# Designing a minibinder against a tRNA intron endonuclease domain protein

The target is a Nanopusillaceae protein containing a tRNA intron endonuclease catalytic domain, and the sequence here may be just one domain of it. Its site combines a strand available for backbone pairing with neighbouring helices and loops, which carry both hydrophobic and charged side chains.

Target sequence: MKRVLYKDNVFLSEDKILYFYEVLYLLEKNEIEVYDEKNNKLDINYFLKDEKIKLYYDIYKYFREKGYYLGTGLKFGGIFRIYEDINQHSKWVAIPININEKIDIYDFLAKNRVAHSTRKRILYCVKDNNYRFLEIRWKKL

Starting binder, 86 residues: MKKEEKKKEEKAKKELLSMLKEGNVKEGSPEGEFSPVKAIYTKGNELIALIKSGDKVLVIKYYKKKIKIESTNPTKEQKEILKKNN

Predicted starting complex, target first:
Amino acid sequence: MKRVLYKDNVFLSEDKILYFYEVLYLLEKNEIEVYDEKNNKLDINYFLKDEKIKLYYDIYKYFREKGYYLGTGLKFGGIFRIYEDINQHSKWVAIPININEKIDIYDFLAKNRVAHSTRKRILYCVKDNNYRFLEIRWKKL
Amino acid sequence: MKKEEKKKEEKAKKELLSMLKEGNVKEGSPEGEFSPVKAIYTKGNELIALIKSGDKVLVIKYYKKKIKIESTNPTKEQKEILKKNN
Repeated sequence: MKRVLYKDNVFLSEDKILYFYEVLYLLEKNEIEVYDEKNNKLDINYFLKDEKIKLYYDIYKYFREKGYYLGTGLKFGGIFRIYEDINQHSKWVAIPININEKIDIYDFLAKNRVAHSTRKRILYCVKDNNYRFLEIRWKKL
Repeated sequence: MKKEEKKKEEKAKKELLSMLKEGNVKEGSPEGEFSPVKAIYTKGNELIALIKSGDKVLVIKYYKKKIKIESTNPTKEQKEILKKNN
């Protein structure tokens, strides 16, 4: 069983920083084990207690289960770049949003502009009982 | 400085409005069926966009530099607005 170290809010294996949500995915599937610096074994519920992590992981898992690759190394990177092929341009930019979460308009617009400048479709991913993908096209006024 | 900040907020609100007019919702899958934004209106100081999603509505609200997304059963007022914009 492959062992992964959780230190300073990152997952490490052989001194390499791993994708946070891919580690959670493999952990949930029992393909790896995660330990902290004190050699305590951490299960996935240790991480999913955080509502933001849970939301991001739910969205990550949704696309991962469908065979997509997702690009981000940060726990709270704010966006996922979604690829059908790791060697091609990403298909979408996915932005997880909690129901009733208050989002700063300037942050919202800034993320939208970044995705538009790269000609990517933006998906605001909302999860309650169902997954909903709000696609909003940016238009320069 | 407040004058410049107010202009920045007005520009951002205008940009958001333009984006919402092109918005749609795809339920269950990003490649699935979509429902366009059916109505955009102001209620009090809130800018509100309504998207019908099955038996519920997805409500996008803007107020005081914040955006919020709700998923609820439609109110009587929302049902009336959705009928008018059908």

All structures, and every rise or fall in binding, come from computation and have not been checked by experiment. Each variant is made from the template, meaning the best design so far, and every swap is in the binder.

1. Q: Binder M19, in helix 1, rests against target F108, L109, N112, I136 and W138. Binder I67, in strand 5, pairs its backbone with target I103 and touches I105 and F108. What do M19->L and I67->K do? A: Predicted affinity decreases sharply, and no reliable pose emerges. Burying lysine's charge among hydrophobic residues is a likely cause, though M19->L may contribute. The starting design remains the template.

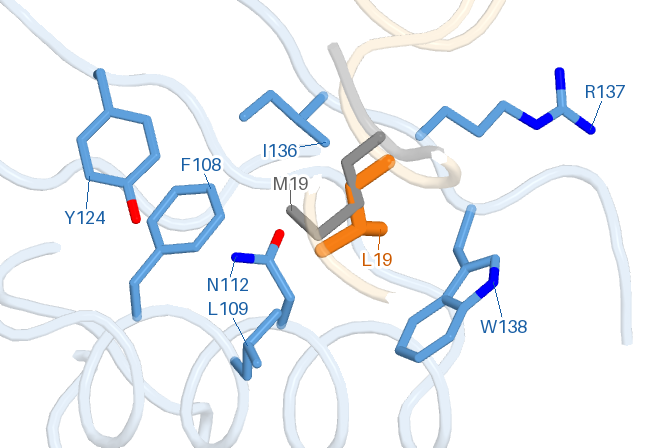
M19->L near target F108, L109 and W138, with the old side chain gray, the new one orange and target residues blue. Throughout, dashed lines are the polar contacts of just the one model drawn; the discussion ignores those that don't recur across predictions.

2. Q: Binder S53, in strand 3, hydrogen-bonds to target R132, and binder Y62, in strand 4, contacts target I105. What follows S53->I and Y62->V? A: Predicted affinity decreases, so both are dropped. Isoleucine lies against target R132, while valine hardly reaches I105. Losing a polar partner for the arginine may be the cost, but neither swap is isolated.

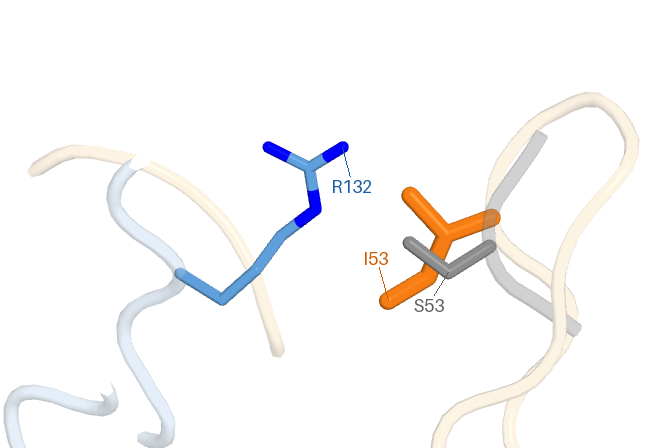
S53->I beside target R132.

3. Q: In binder strand 4, L58 grazes target R132 and I60 sits against target L134. How do L58->H and I60->E fare? A: There is a large decrease in predicted affinity, and the template stands. The binder cannot be placed with confidence, plausibly because glutamate sheds water to face a leucine that cannot offset its charge.

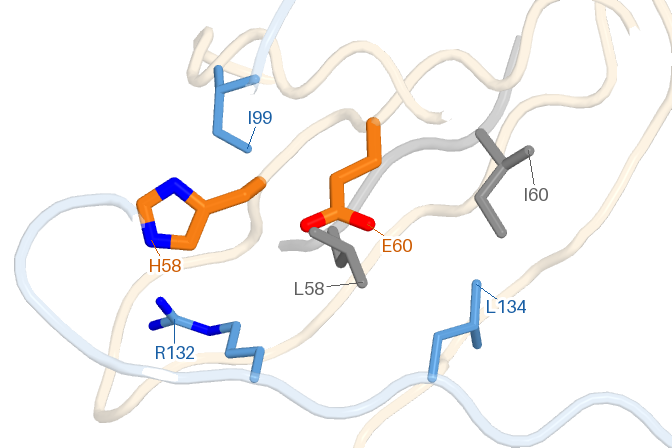
L58->H and I60->E, overlaid on the earlier pose, with target I99, R132 and L134.

4. Q: Binder loop residue K65 makes a backbone hydrogen bond with target I105, and binder K66, in strand 5, touches target K102. What about K65->W and K66->M? A: Predicted affinity holds about level, and neither is kept. Both contacts survive, and tryptophan adds one with target Y106. The backbone bond presumably depends little on the side chain.

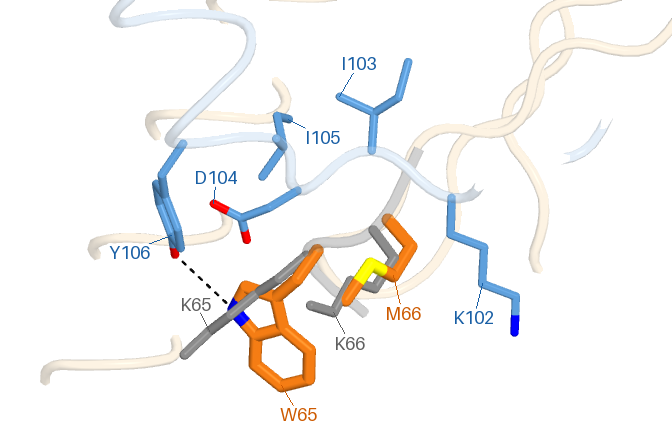
K65->W and K66->M along target residues K102 to Y106.

5. Q: Binder loop residue N24 pairs its backbone with target E135, while binder K66 lies against target K102. What comes of N24->A and K66->E? A: Little changes in predicted affinity, so the template stays. Alanine only brushes target E135. Glutamate still touches target K102 but forms no salt bridge, perhaps explaining why reversing the charge earns nothing.

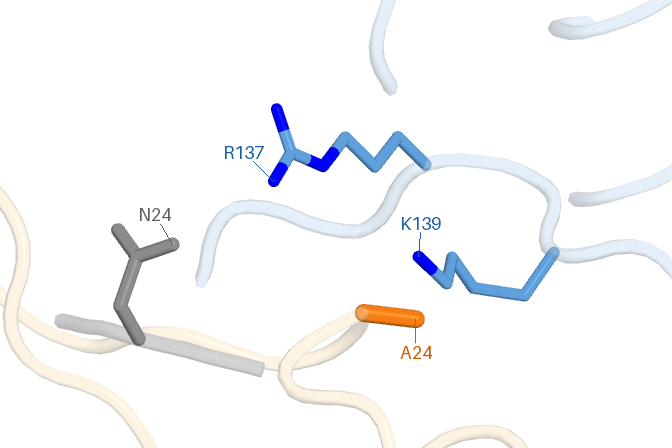
N24->A near target R137 and K139, with the old binder overlaid on the new pose.

6. Q: Binder L20, in helix 1, just reaches target I136, as binder L58 does target R132. What is the effect of L20->V and L58->R? A: The pair decreases predicted affinity and is discarded. Valine has no lasting target contact, the new arginine lies against target R132, and binder M19 loses target F108 and I136. Charge repulsion and looser helix packing could both contribute.

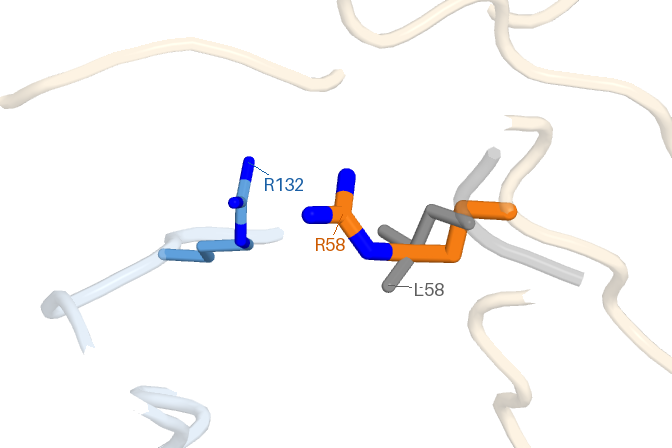
L58->R beside target R132.

7. Q: Binder E22, in helix 1, forms a salt bridge with target K139, and binder I67 nestles against target I105 and F108. What happens with E22->A and I67->K? A: Predicted affinity decreases steeply, no dependable pose is found, and the template is retained. This variant shares I67->K with variant 1, strengthening the inference that the hydrophobic patch tolerates charge poorly.

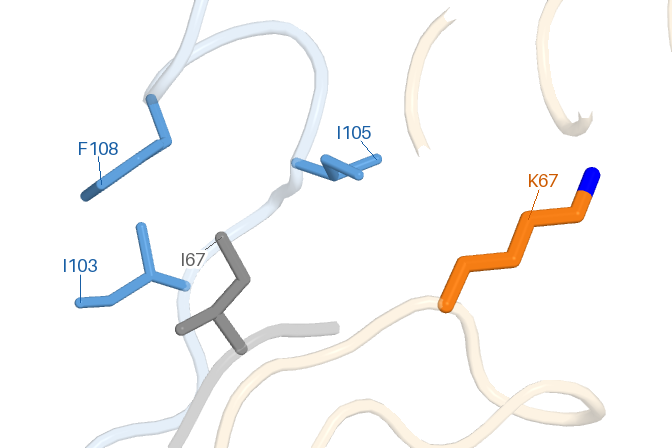
I67->K, overlaid on the earlier pose, with target I103, I105 and F108.

8. Q: Binder E5, in helix 1, skims target Y106, and binder V25, in strand 1, contacts target L134. How do E5->D and V25->T compare with the template? A: They roughly match its predicted affinity and are not adopted. Aspartate stays peripheral, while threonine touches target L134 and I136. Its branched, valine-like shape probably preserves the fit.

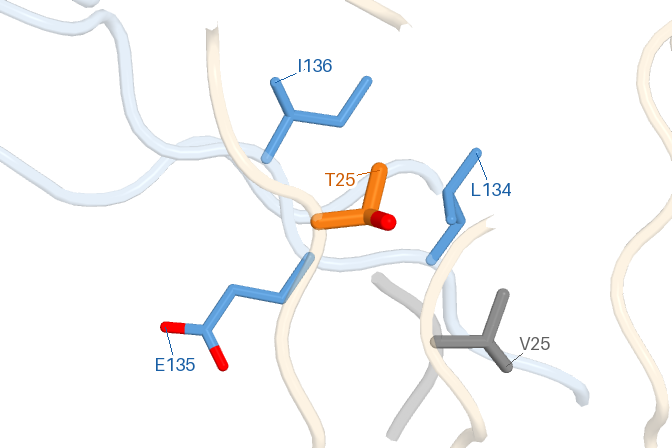
V25->T near target L134, E135 and I136, with the old binder overlaid on the new pose.

9. Q: Binder N24 bonds to the backbone of target E135. Binder loop residue E31 forms a salt bridge with target K91 and touches W92. What do N24->D and E31->D bring? A: Predicted affinity is essentially unchanged, as is the template. Binder D24 pairs with the backbone of target R137, and binder D31 bridges to target K66. One salt bridge seems to substitute for another.

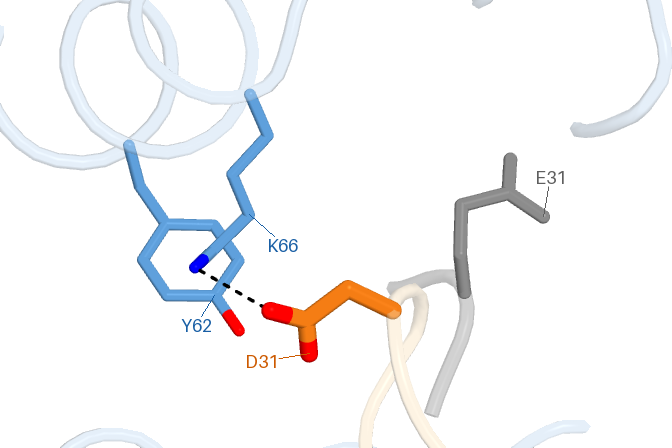
E31->D near target Y62 and K66, with the old binder overlaid on the new pose.

10. Q: Binder K26, in strand 1, pairs its backbone with target F133, bridges to E135 and lies near the like-charged R121. Binder Y62 touches target I105. What results from K26->W and Y62->S? A: No clear shift in predicted affinity appears, and neither is kept. Tryptophan pairs its backbone with target E135, and serine scarcely meets I105. The tyrosine ring thus looks dispensable, pointing toward S53->I as the liability in variant 2.

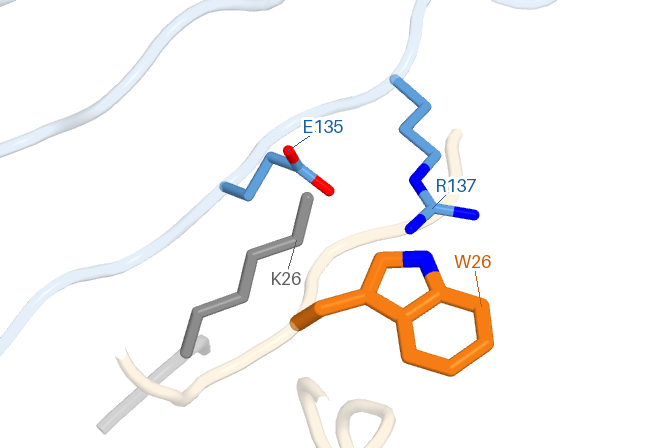
K26->W near target E135 and R137, with the old binder overlaid on the new pose.

11. Q: Binder E31 engages target K91 and W92, while binder K68, in strand 5, touches target N100. How do E31->I and K68->I perform? A: Predicted affinity stays about the same, leaving the template in place. Binder I31 meets target Y68, and binder I68 meets target N100 and K102. The new packing may merely offset lost salt bridges.

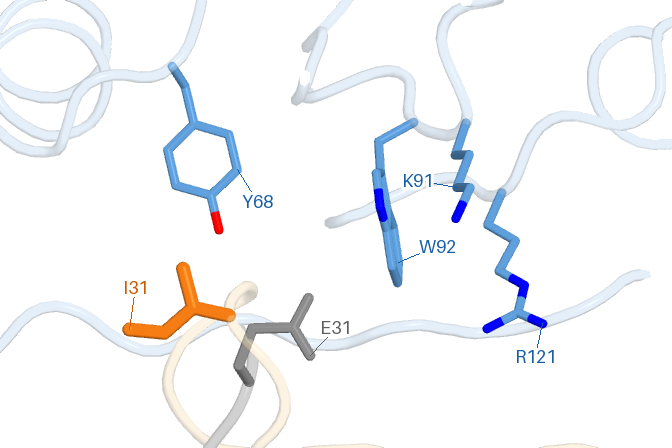
E31->I among target Y68, K91, W92 and R121.

12. Q: Binder E5 lightly touches target Y106, and binder S53 hydrogen-bonds to target R132. What do E5->I and S53->D change? A: Very little in predicted affinity, so both are set aside. Isoleucine makes no consistent contact, while aspartate forms a salt bridge with target R132. Read alongside variant 2, this suggests that binder position 53 suits a polar partner for the arginine.

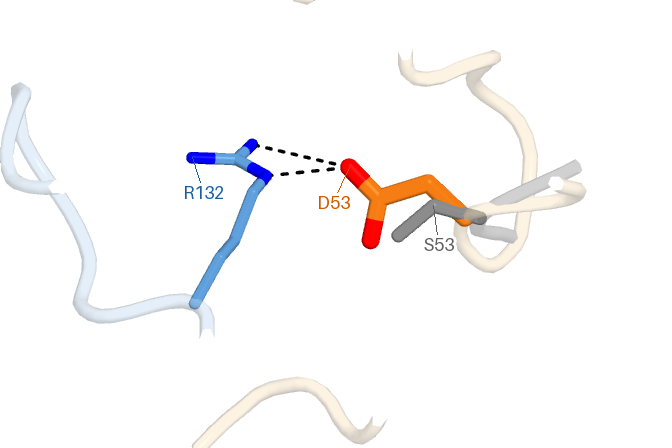
S53->D beside target R132.

13. Q: Binder A12, in helix 1, touches target I105 and Y106. Binder loop residue P30 sits among target Y62, F63, W92, L123 and F133. What follows A12->L and P30->L? A: Predicted affinity is about level, and the template carries on. Binder L12 keeps both partners, and binder L30 trades target Y62 for Y68. Both positions apparently accept a larger hydrophobic group without net benefit.

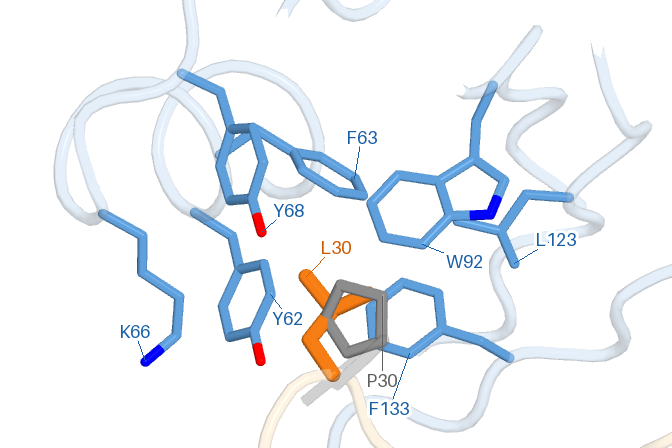
P30->L among target Y62, F63, Y68, W92, L123 and F133.

14. Q: Binder K26 bonds with target F133 and E135, and binder K66 contacts target K102. What if K26->W is combined with K66->M? A: The pair leaves predicted affinity much as it was and is not retained. Tryptophan keeps the backbone bond to target F133, touches L123 and hydrogen-bonds to E135. Methionine spans target K102, I103 and D104. The contacts do not explain why this extra packing yields nothing.

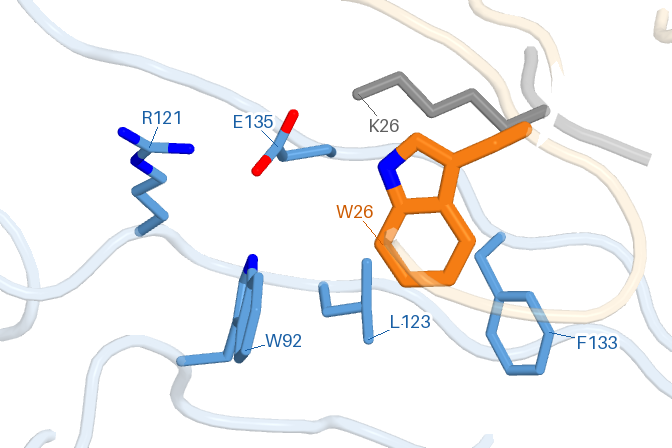
K26->W with target W92, R121, L123, F133 and E135.

15. Q: Binder loop residue S29 grazes target Y62 and F133, and binder S71, in strand 5, hydrogen-bonds to target D128. How do S29->N and S71->E turn out? A: Predicted affinity hardly moves, and the template stays. Asparagine remains marginal. Glutamate bridges to target R132 but sits near the negative D128, so attraction and repulsion may cancel.

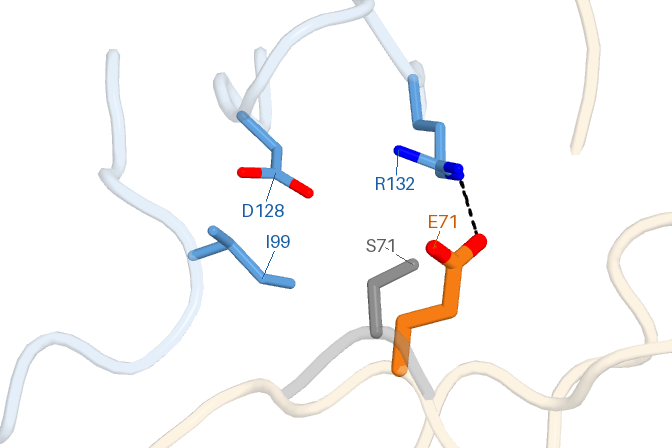
S71->E with target I99, D128 and R132.

16. Q: Binder loop residue G23 skirts target E135 and I136, while binder I67 rests on target I105 and F108. What do G23->Q and I67->T produce? A: Predicted affinity decreases greatly, no trustworthy pose remains, and both are rejected. Threonine may be too small and polar for the patch, although replacing glycine could also strain the loop.

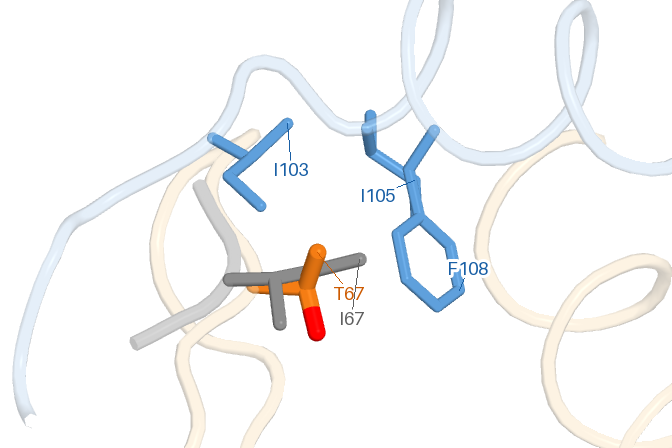
I67->T with target I103, I105 and F108.

17. Q: Binder E27, in strand 1, lies against target R132 and forms a salt bridge with it, while binder L58 only just reaches that arginine. What comes of E27->F and L58->Y? A: Predicted affinity increases, and this variant becomes the template. Phenylalanine covers target R132, F133 and L134, and tyrosine also contacts R132. Flat rings suit arginine's planar head and aliphatic stem, which may outweigh the lost bridge, though neither swap can be credited alone. Binder N24 and K26 now pair with the backbone of target R137 and E135, but that shift also occurs without benefit in variants 4, 6 and 15.

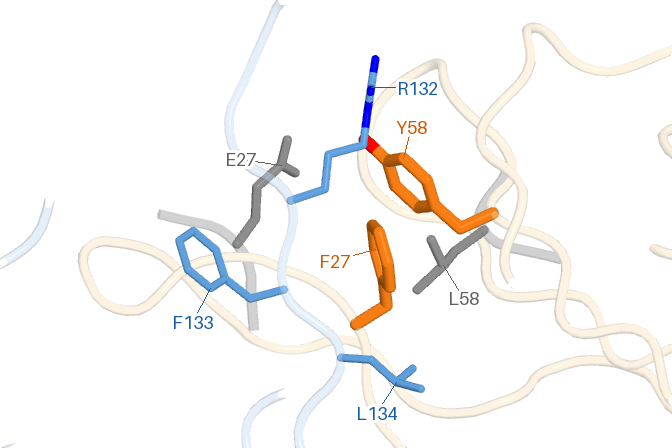
E27->F and L58->Y near target R132, F133 and L134, with the old binder overlaid on the new pose.

18. Q: In this template, binder Y58 contacts target R132, and binder I69, in strand 5, contacts target L134. What happens with Y58->M and I69->Q? A: Together they increase predicted affinity and join F27 in the template. Methionine stays against target R132, and glutamine hydrogen-bonds to both R132 and the backbone of target I99. These amide bonds plausibly help, even as binder F27 loses target F133 and L134, but methionine's share cannot be separated.

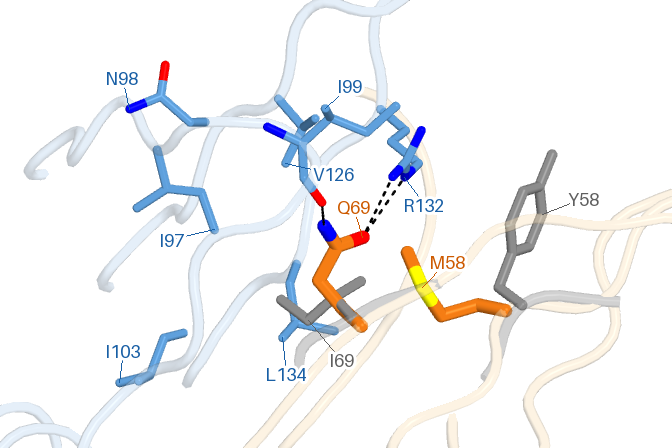
I69->Q and Y58->M among target I97, I99, V126, R132 and L134.

19. Q: Binder F27 leans on target R132, and binder Q69 bonds to target I99 and R132. What do F27->E and Q69->I, both returns to starting residues, do? A: Predicted affinity decreases, so the template keeps F27 and Q69. Glutamate regains its bridge to target R132, and isoleucine contacts target I97, Y124 and L134. These apparently fall short of the ring packing and hydrogen bonds they replace, though either swap could dominate.

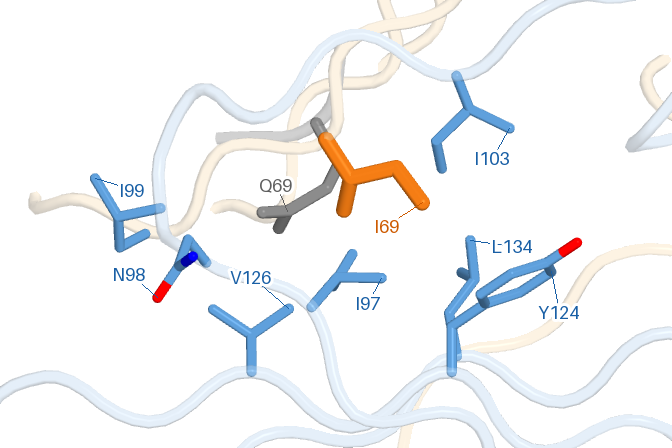
Q69->I among target I97, I99, Y124, V126 and L134.

The best design overall is variant 18, which differs from the start by E27->F, L58->M and I69->Q. Its predicted affinity is far higher than the starting binder's, and its interface is modelled with confidence.

Final sequence: MKKEEKKKEEKAKKELLSMLKEGNVKFGSPEGEFSPVKAIYTKGNELIALIKSGDKVMVIKYYKKKIKQESTNPTKEQKEILKKNN

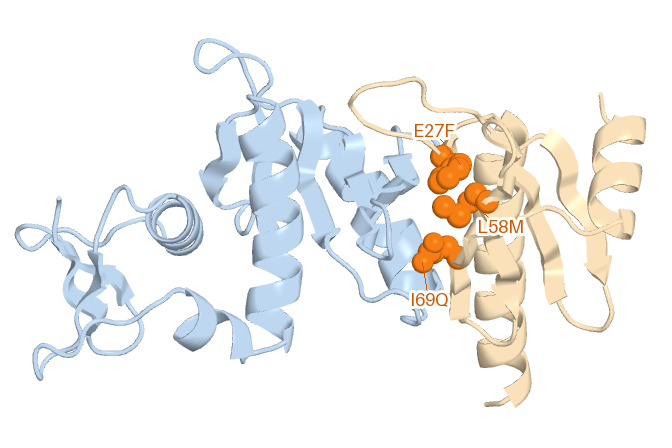
The final complex, with the target pale blue, the binder pale orange and side chains that differ from the start as orange spheres.

The predictions favor a binder that pairs its backbone with the target and covers the hydrophobic surface alongside. Binder N24, K26 and G28 pair with target R137, E135 and F133, while binder K65 and I67 pair with target I105 and I103. Nonpolar binder residues A12, L16, V25, I60 and I67 cover the patch formed by target I105, F108 and L134. Binder M19 packs nearby, and proline or leucine at binder position 30 fits the aromatic cluster around target W92.

Around target R132, the favored combination is uncharged: an aromatic ring at binder position 27, methionine at 58 and a hydrogen-bonding amide at 69, with a small polar residue retained at 53. Binder positions 24, 26, 31, 65, 66 and 68 accept the alternatives tried with little predicted effect.

The predictions disfavor charged or polar residues at binder position 67, an acid at 60, a positive charge at 58 and probably a hydrophobic residue at 53. Because every swap comes paired with another, each of these preferences remains an inference.